# Mutations in a nanobody modelled against a cyanobacterial class I cytochrome c

Target, cytochrome c class I from Cyanobacteriota: MISLKNLKKNLTAFLLILTLAFVEIATNSQIAIADTATNPATAAEVFTANCAGCHINGSNIIRRGKNLKQKALKKYGMDSIANISNLVTNGKGIMPAYKNRLSEQQIIDVSAYVLSQAETDWK

Starting nanobody (VHH): EVQLVESGGGQVETGGSLRLSCQASGSTFHLYNMAWFRQRPGKEREFVATIDADDGLTTYGSSVKGRFTISRDNAKSTVYLQMNSLKPEDTAVYYCYAVHDDTESWGQGTQVTVSS

The site lay mainly in target loops, where Ile61, Ile62 and Ile94 offered hydrophobic surface beside the basic Arg63, Arg64, Lys66 and Arg101. The nanobody approached with all three complementarity-determining regions (CDRs) and part of its framework, where Phe37, Phe47 and Trp106 covered the isoleucines and Glu44 paired with target Arg101. Residues are numbered sequentially along each chain, without an antibody numbering scheme.

All structures and binding effects described here were inferred by computation, and none was observed experimentally. Each mutant was built on and compared with the template, the best design up to that point.

## D55L + Y97N

With D55L + Y97N in place, predicted binding fell sharply, and no reliable pose emerged. Asp55 in CDR2 had formed a salt bridge with target Arg64, while Tyr97 in CDR3 had rested on target Ile62 and Ile94. Leucine carries no charge and asparagine offers little hydrophobic surface, so either mutation could have been responsible.

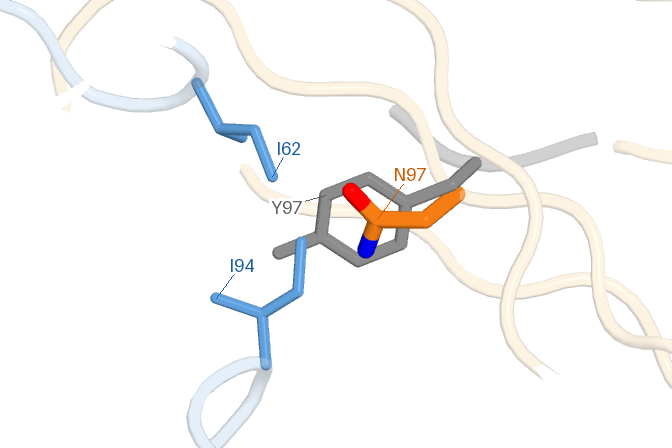
Y97N beside target Ile62 and Ile94, with the old side chain in gray, the new one in orange and target residues in blue. In every panel, a dashed line is a polar contact in that particular model; a bond that most other predictions lack is treated as absent in the text.

## Y97I + D102E

When Y97I + D102E was introduced, the computed verdict was an improvement. In CDR3, Ile97 retained only the contact with target Ile94, and the longer Glu102 preserved the salt bridges to target Arg63 and Lys66. Framework contacts rearranged: Phe37 reached target Pro96 and Arg45 bonded to the target Gly93 backbone, Glu44 exchanged target Arg101 for Asn100, and Phe47 left the isoleucines. Neither mutation could be credited alone, and both entered the template.

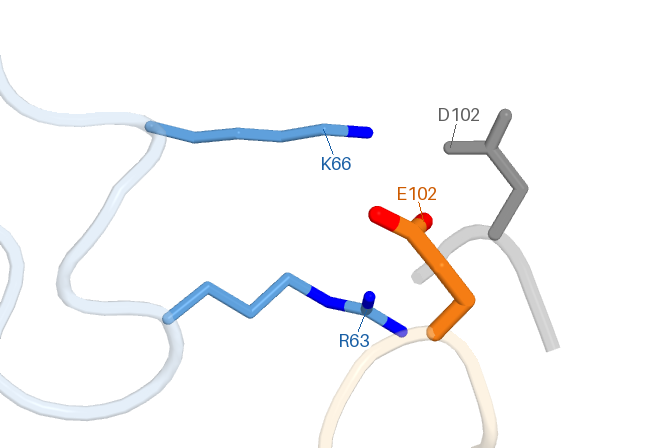
D102E with target Arg63 and Lys66.

## I97F + T103E

The CDR3 pair I97F + T103E seemed to hurt modelled binding badly. Phe97 added target Ile62 to the existing Ile94 contact, whereas Glu103 lost threonine's marginal contact with target Arg63. The pose shifted, undoing the recently gained contacts with target Gly93, Pro96 and Asn100. These changes did not clearly explain so large a decline.

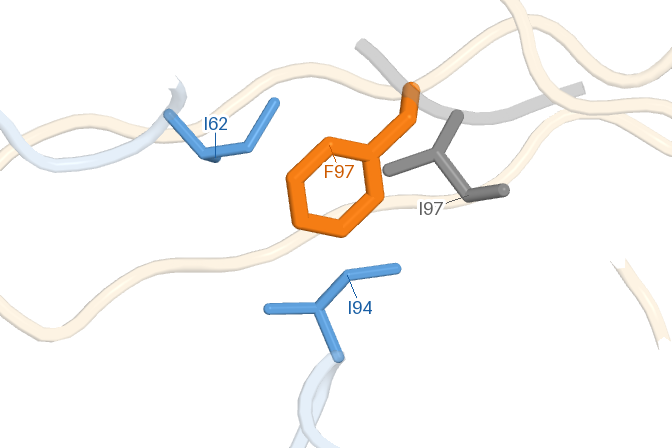
I97F with target Ile62 and Ile94.

## T50V + D101E + E104L

The T50V + D101E + E104L mutant was predicted to engage the target far less strongly than the template, and could not be placed with confidence. Thr50 in CDR2 had lain against target Ile61, and Asp101 in CDR3 had bonded through its backbone to target Arg63. Nearby Glu104 had both paired with that arginine and touched target Ile94. Removing its charge was a plausible cause, though not an isolated one.

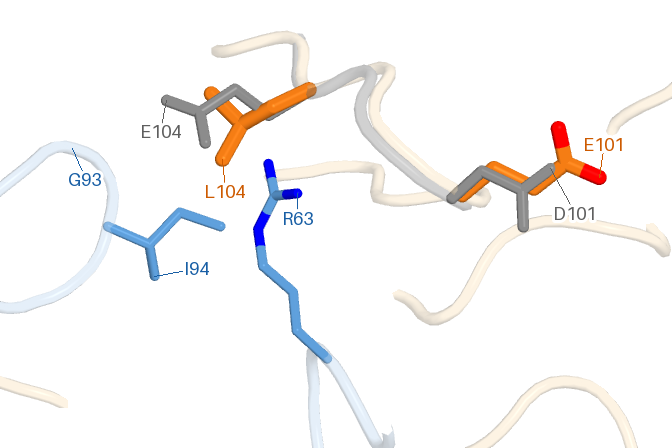
E104L and D101E laid onto the earlier design's pose, with target Arg63, Gly93 and Ile94.

## N33G + D101P

With N33G + D101P, expected binding declined. Asn33 in CDR1 lost its hydrogen bond to the target Ile62 backbone, and position 101 lost its backbone bond to target Arg63. Neither replacement made steady contact. Glycine has no side chain and proline restricts the main chain, so both loops may have been less well anchored.

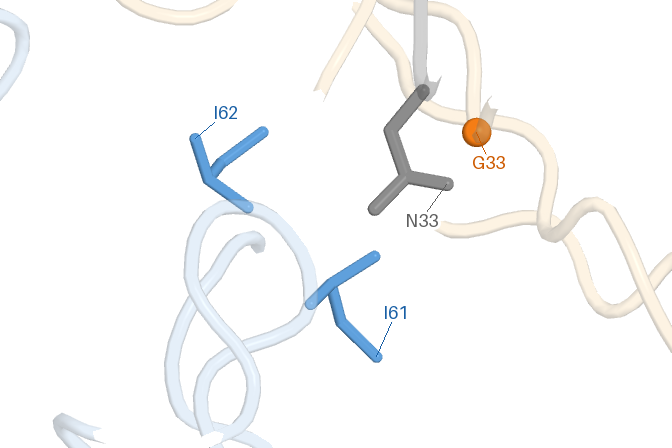
N33G with target Ile61 and Ile62.

## D52L + D54K + E102G

The computed verdict on D52L + D54K + E102G was impairment. In CDR2, Leu52 traded a salt bridge with target Arg64 for a glancing contact with Ile61, and position 54 remained without a steady partner. In CDR3, Gly102 kept only a backbone bond to target Arg63 in place of salt bridges to Arg63 and Lys66. Losing acids and adding a lysine probably suited this basic surface poorly.

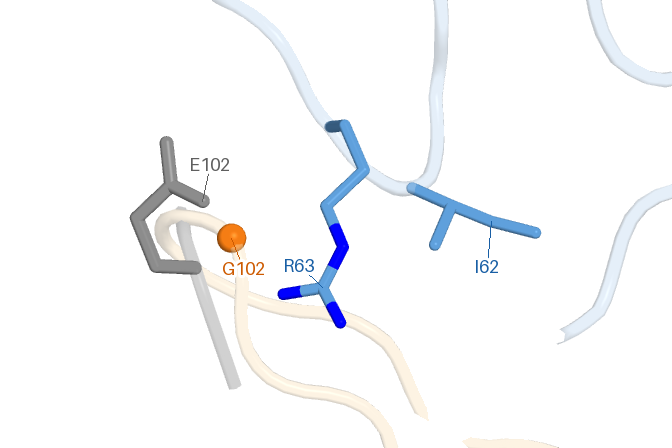
E102G with target Ile62 and Arg63, the old binder laid onto the new pose.

## N33L + T59R

N33L + T59R appeared to weaken binding in the model. Leu33 merely brushed target Ile61 and Ile62, lacking the amide that had bonded to the Ile62 backbone. In CDR2, Arg59 leaned on target Ile61 in place of threonine's hydrogen bond to the target Gly53 backbone. Loose packing apparently did not compensate for the lost polar contacts.

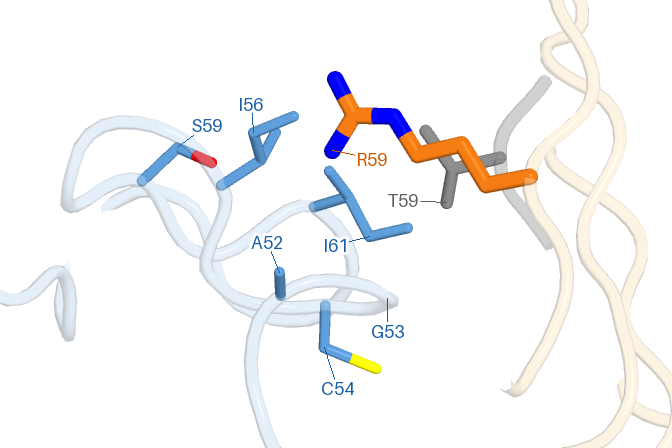
T59R with target Ala52, Gly53, Cys54, Ile56, Ser59 and Ile61.

## D52Y + I97F

The D52Y + I97F mutant was predicted to engage the target more strongly than the template, and replaced it. Tyr52 gave up the salt bridge to target Arg64 but packed against both that residue and Ile61, and hydrogen-bonded to the Ile61 backbone. Phe97 kept the target Ile94 contact, while framework Glu44 regained its salt bridge to target Arg101. Because I97F had fared poorly alongside T103E, tyrosine's combination of ring and hydroxyl was the likelier source of the gain.

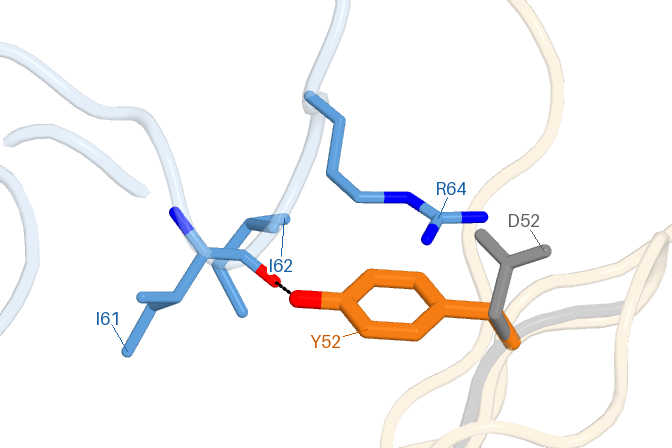
D52Y with target Ile61, Ile62 and Arg64, the old binder laid onto the new pose.

## D55Y + T103Y

With D55Y + T103Y in place, predicted binding dropped steeply, leaving no dependable pose. Thr103 had only grazed target Arg63, whereas Asp55 had paired with target Arg64. The loss of that charge was the more obvious suspect, although the added bulk at either position could have contributed.

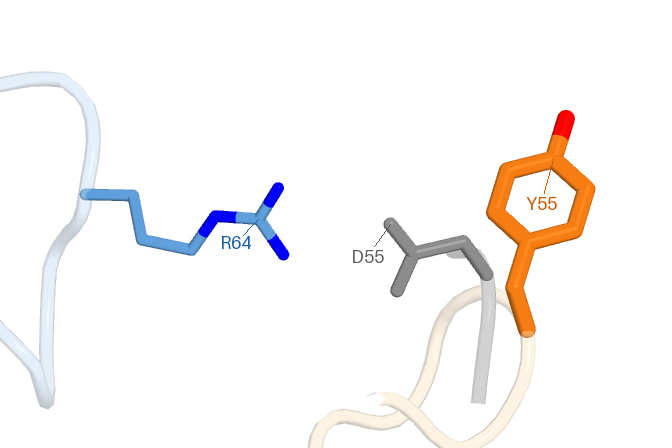
D55Y with target Arg64.

## L57D + V99A + T103E

Introducing L57D + V99A + T103E brought a computed improvement, and all three mutations were carried forward. Asp57 in CDR2 and Glu103 in CDR3 stayed at the fringes of target Arg64 and Arg63, respectively, and Ala99 touched target Ile62 and Arg63 more lightly than valine had. Elsewhere, Thr50 gained a hydrogen bond to the target Ile61 backbone and Phe97 reached target Ile62.

The smaller residue may have let the nanobody settle, and the acids may have complemented the basic site. Phe97 and Glu103, earlier unfavorable together, were evidently tolerated in this background.

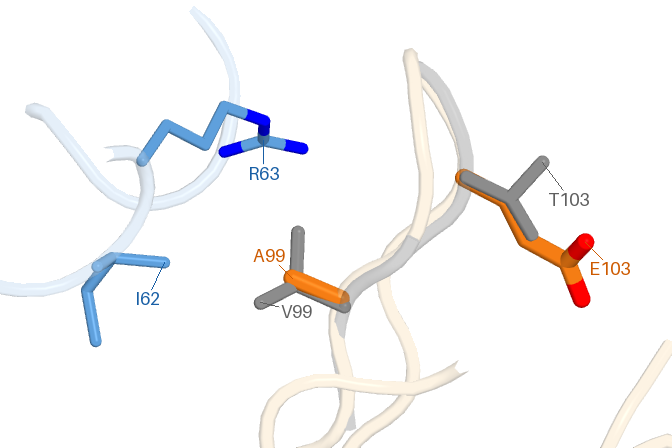
V99A and T103E with target Ile62 and Arg63.

## M34V + Y52L + F97Y

M34V + Y52L + F97Y seemed highly damaging to modelled binding, and the complex was not confidently resolved. Met34 in CDR1 had made no steady target contact. Leucine could not supply Tyr52's hydrogen bond to the target Ile61 backbone, and Tyr97 added a hydroxyl to a ring that had lain on target Ile62 and Ile94. The starting design had accommodated Tyr97, which pointed tentatively toward position 52.

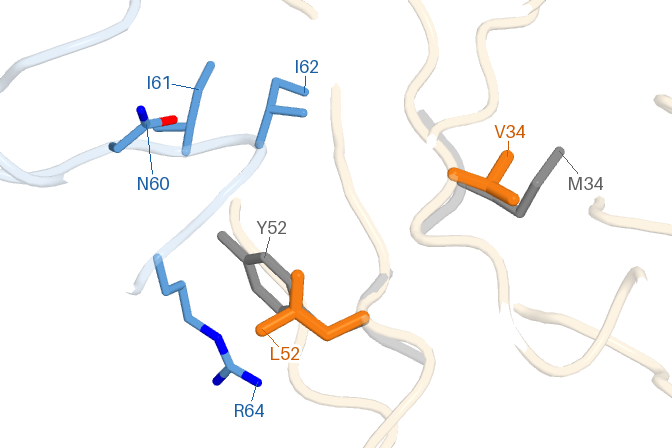
Y52L and M34V laid onto the earlier design's pose, with target Asn60, Ile61, Ile62 and Arg64.

## T50E + D57V

The T50E + D57V mutant was expected to bind much less strongly than the template. Glu50 lay against target Ile62 and lacked threonine's bond to the Ile61 backbone, while position 57 remained peripheral to target Arg64. Placing a carboxylate against hydrophobic surface was probably costly, though the loss of charge at 57 may also have mattered.

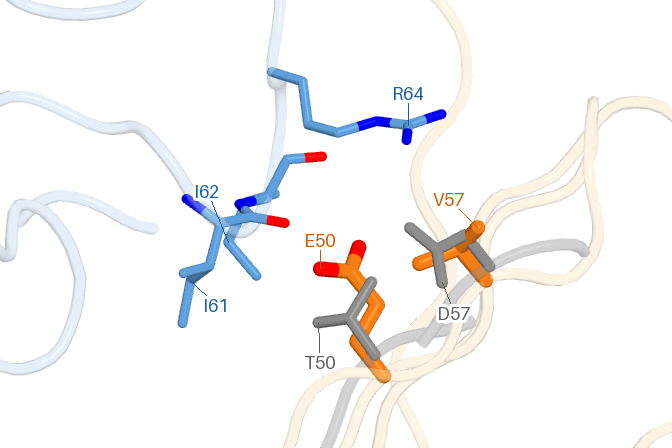
T50E and D57V with target Ile61, Ile62 and Arg64.

## T50F + A99E + E102D

With T50F + A99E + E102D, predicted binding fell greatly, and no trustworthy pose was found. Phenylalanine removed the hydroxyl that had bonded to the target Ile61 backbone, and Glu99 put bulk and charge near target Ile62 and Arg63. Asp102 shortened an acid that by then paired with target Lys66 and Lys92. Crowding at 50 or 99 seemed plausible, since Asp102 had formed salt bridges in the starting design.

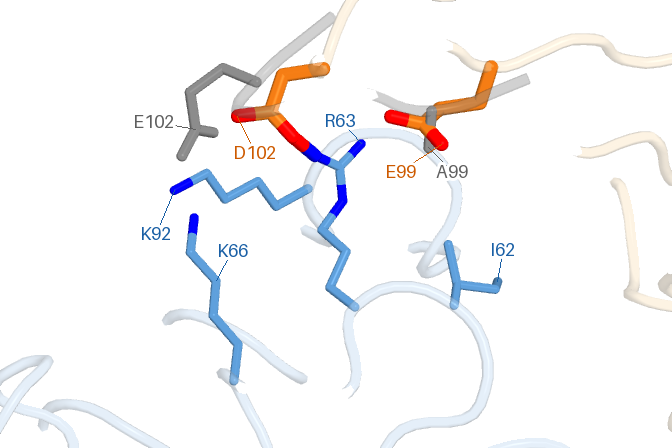
E102D and A99E with target Ile62, Arg63, Lys66 and Lys92.

## N33F + E104T

For N33F + E104T, the computed verdict was severe impairment, with the binding mode left uncertain. Asn33 had bonded to the target Ile62 backbone. Glu104 had packed along target Arg63, Gly93 and Ile94, forming a salt bridge with the arginine and a hydrogen bond to the Ile94 backbone. Phenylalanine lacks the amide and threonine lacks the reach and charge, so both anchors were probably compromised.

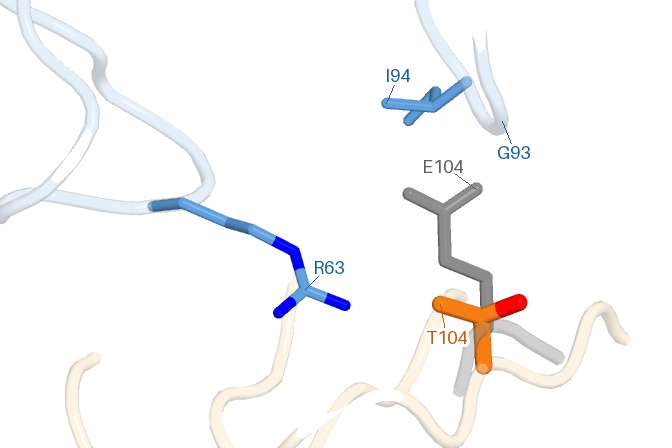
E104T with target Arg63, Gly93 and Ile94.

## Y52F + F97L + D101Q

Y52F + F97L + D101Q appeared to harm predicted binding greatly, although most contacts survived. Leu97 still touched target Ile62 and Ile94, and Gln101 kept the backbone bond to target Arg63. Phe52 packed on target Ile61, Ile62 and Arg64 but lost the backbone hydrogen bond, and framework Phe37 parted from target Ile94. The missing hydroxyl, smaller hydrophobe and lost charge could each have contributed.

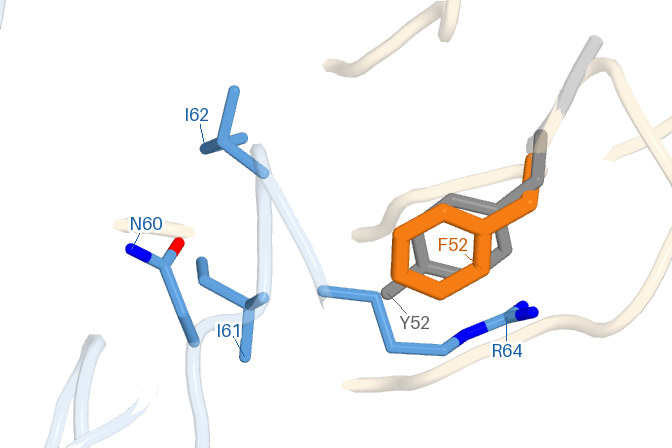
Y52F with target Asn60, Ile61, Ile62 and Arg64.

## D55H + D57S

The D55H + D57S mutant was predicted to engage the target far less strongly than the template. His55 made no steady contact where aspartate had paired with target Arg64, while Ser57 gained a hydrogen bond to that arginine. A neutral bond apparently could not make up for removing both CDR2 charges.

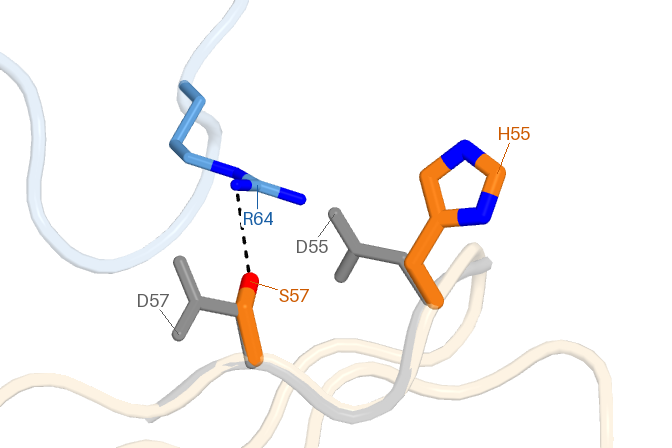
D57S and D55H with target Arg64.

## The resulting design and the target's preferences

The best design carried D52Y + L57D + Y97F + V99A + D102E + T103E. Its predicted binding was far better than that of the starting nanobody, and its interface was modelled with confidence.

Final nanobody: EVQLVESGGGQVETGGSLRLSCQASGSTFHLYNMAWFRQRPGKEREFVATIYADDGDTTYGSSVKGRFTISRDNAKSTVYLQMNSLKPEDTAVYYCFAAHDEEESWGQGTQVTVSS

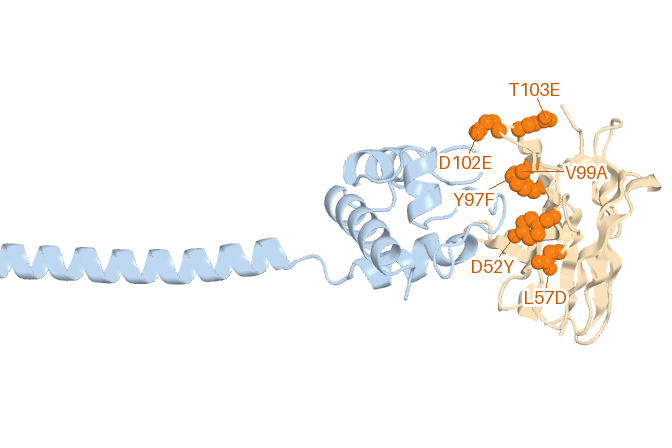
The whole final complex, with the target in pale blue, the binder in pale orange and side chains that differ from the start as orange spheres.

The predictions favored hydrophobic cover for the target's isoleucines, supplied by Phe37, Phe47, Phe97 and Trp106, together with polar side chains able to reach the adjacent backbone. Asn33 bonded to target Ile62, and Thr50 and Tyr52 to target Ile61, while the main chain of Asp101 held target Arg63.

Around this core they favored acids: Asp54 and Asp55 for target Arg64, Glu104 for Arg63, Glu102 for Lys66 and Lys92, and Glu44 for Arg101. Exchanging the acid at 52 for a tyrosine that both packed and hydrogen-bonded was compatible with a gain.

Because mutations were always combined, the individual preferences remained inferences. The predictions nevertheless argued against replacing Asn33, Asp55, Asp101 or Glu104, removing the hydroxyl of Tyr52, and placing bulky or charged side chains at position 50.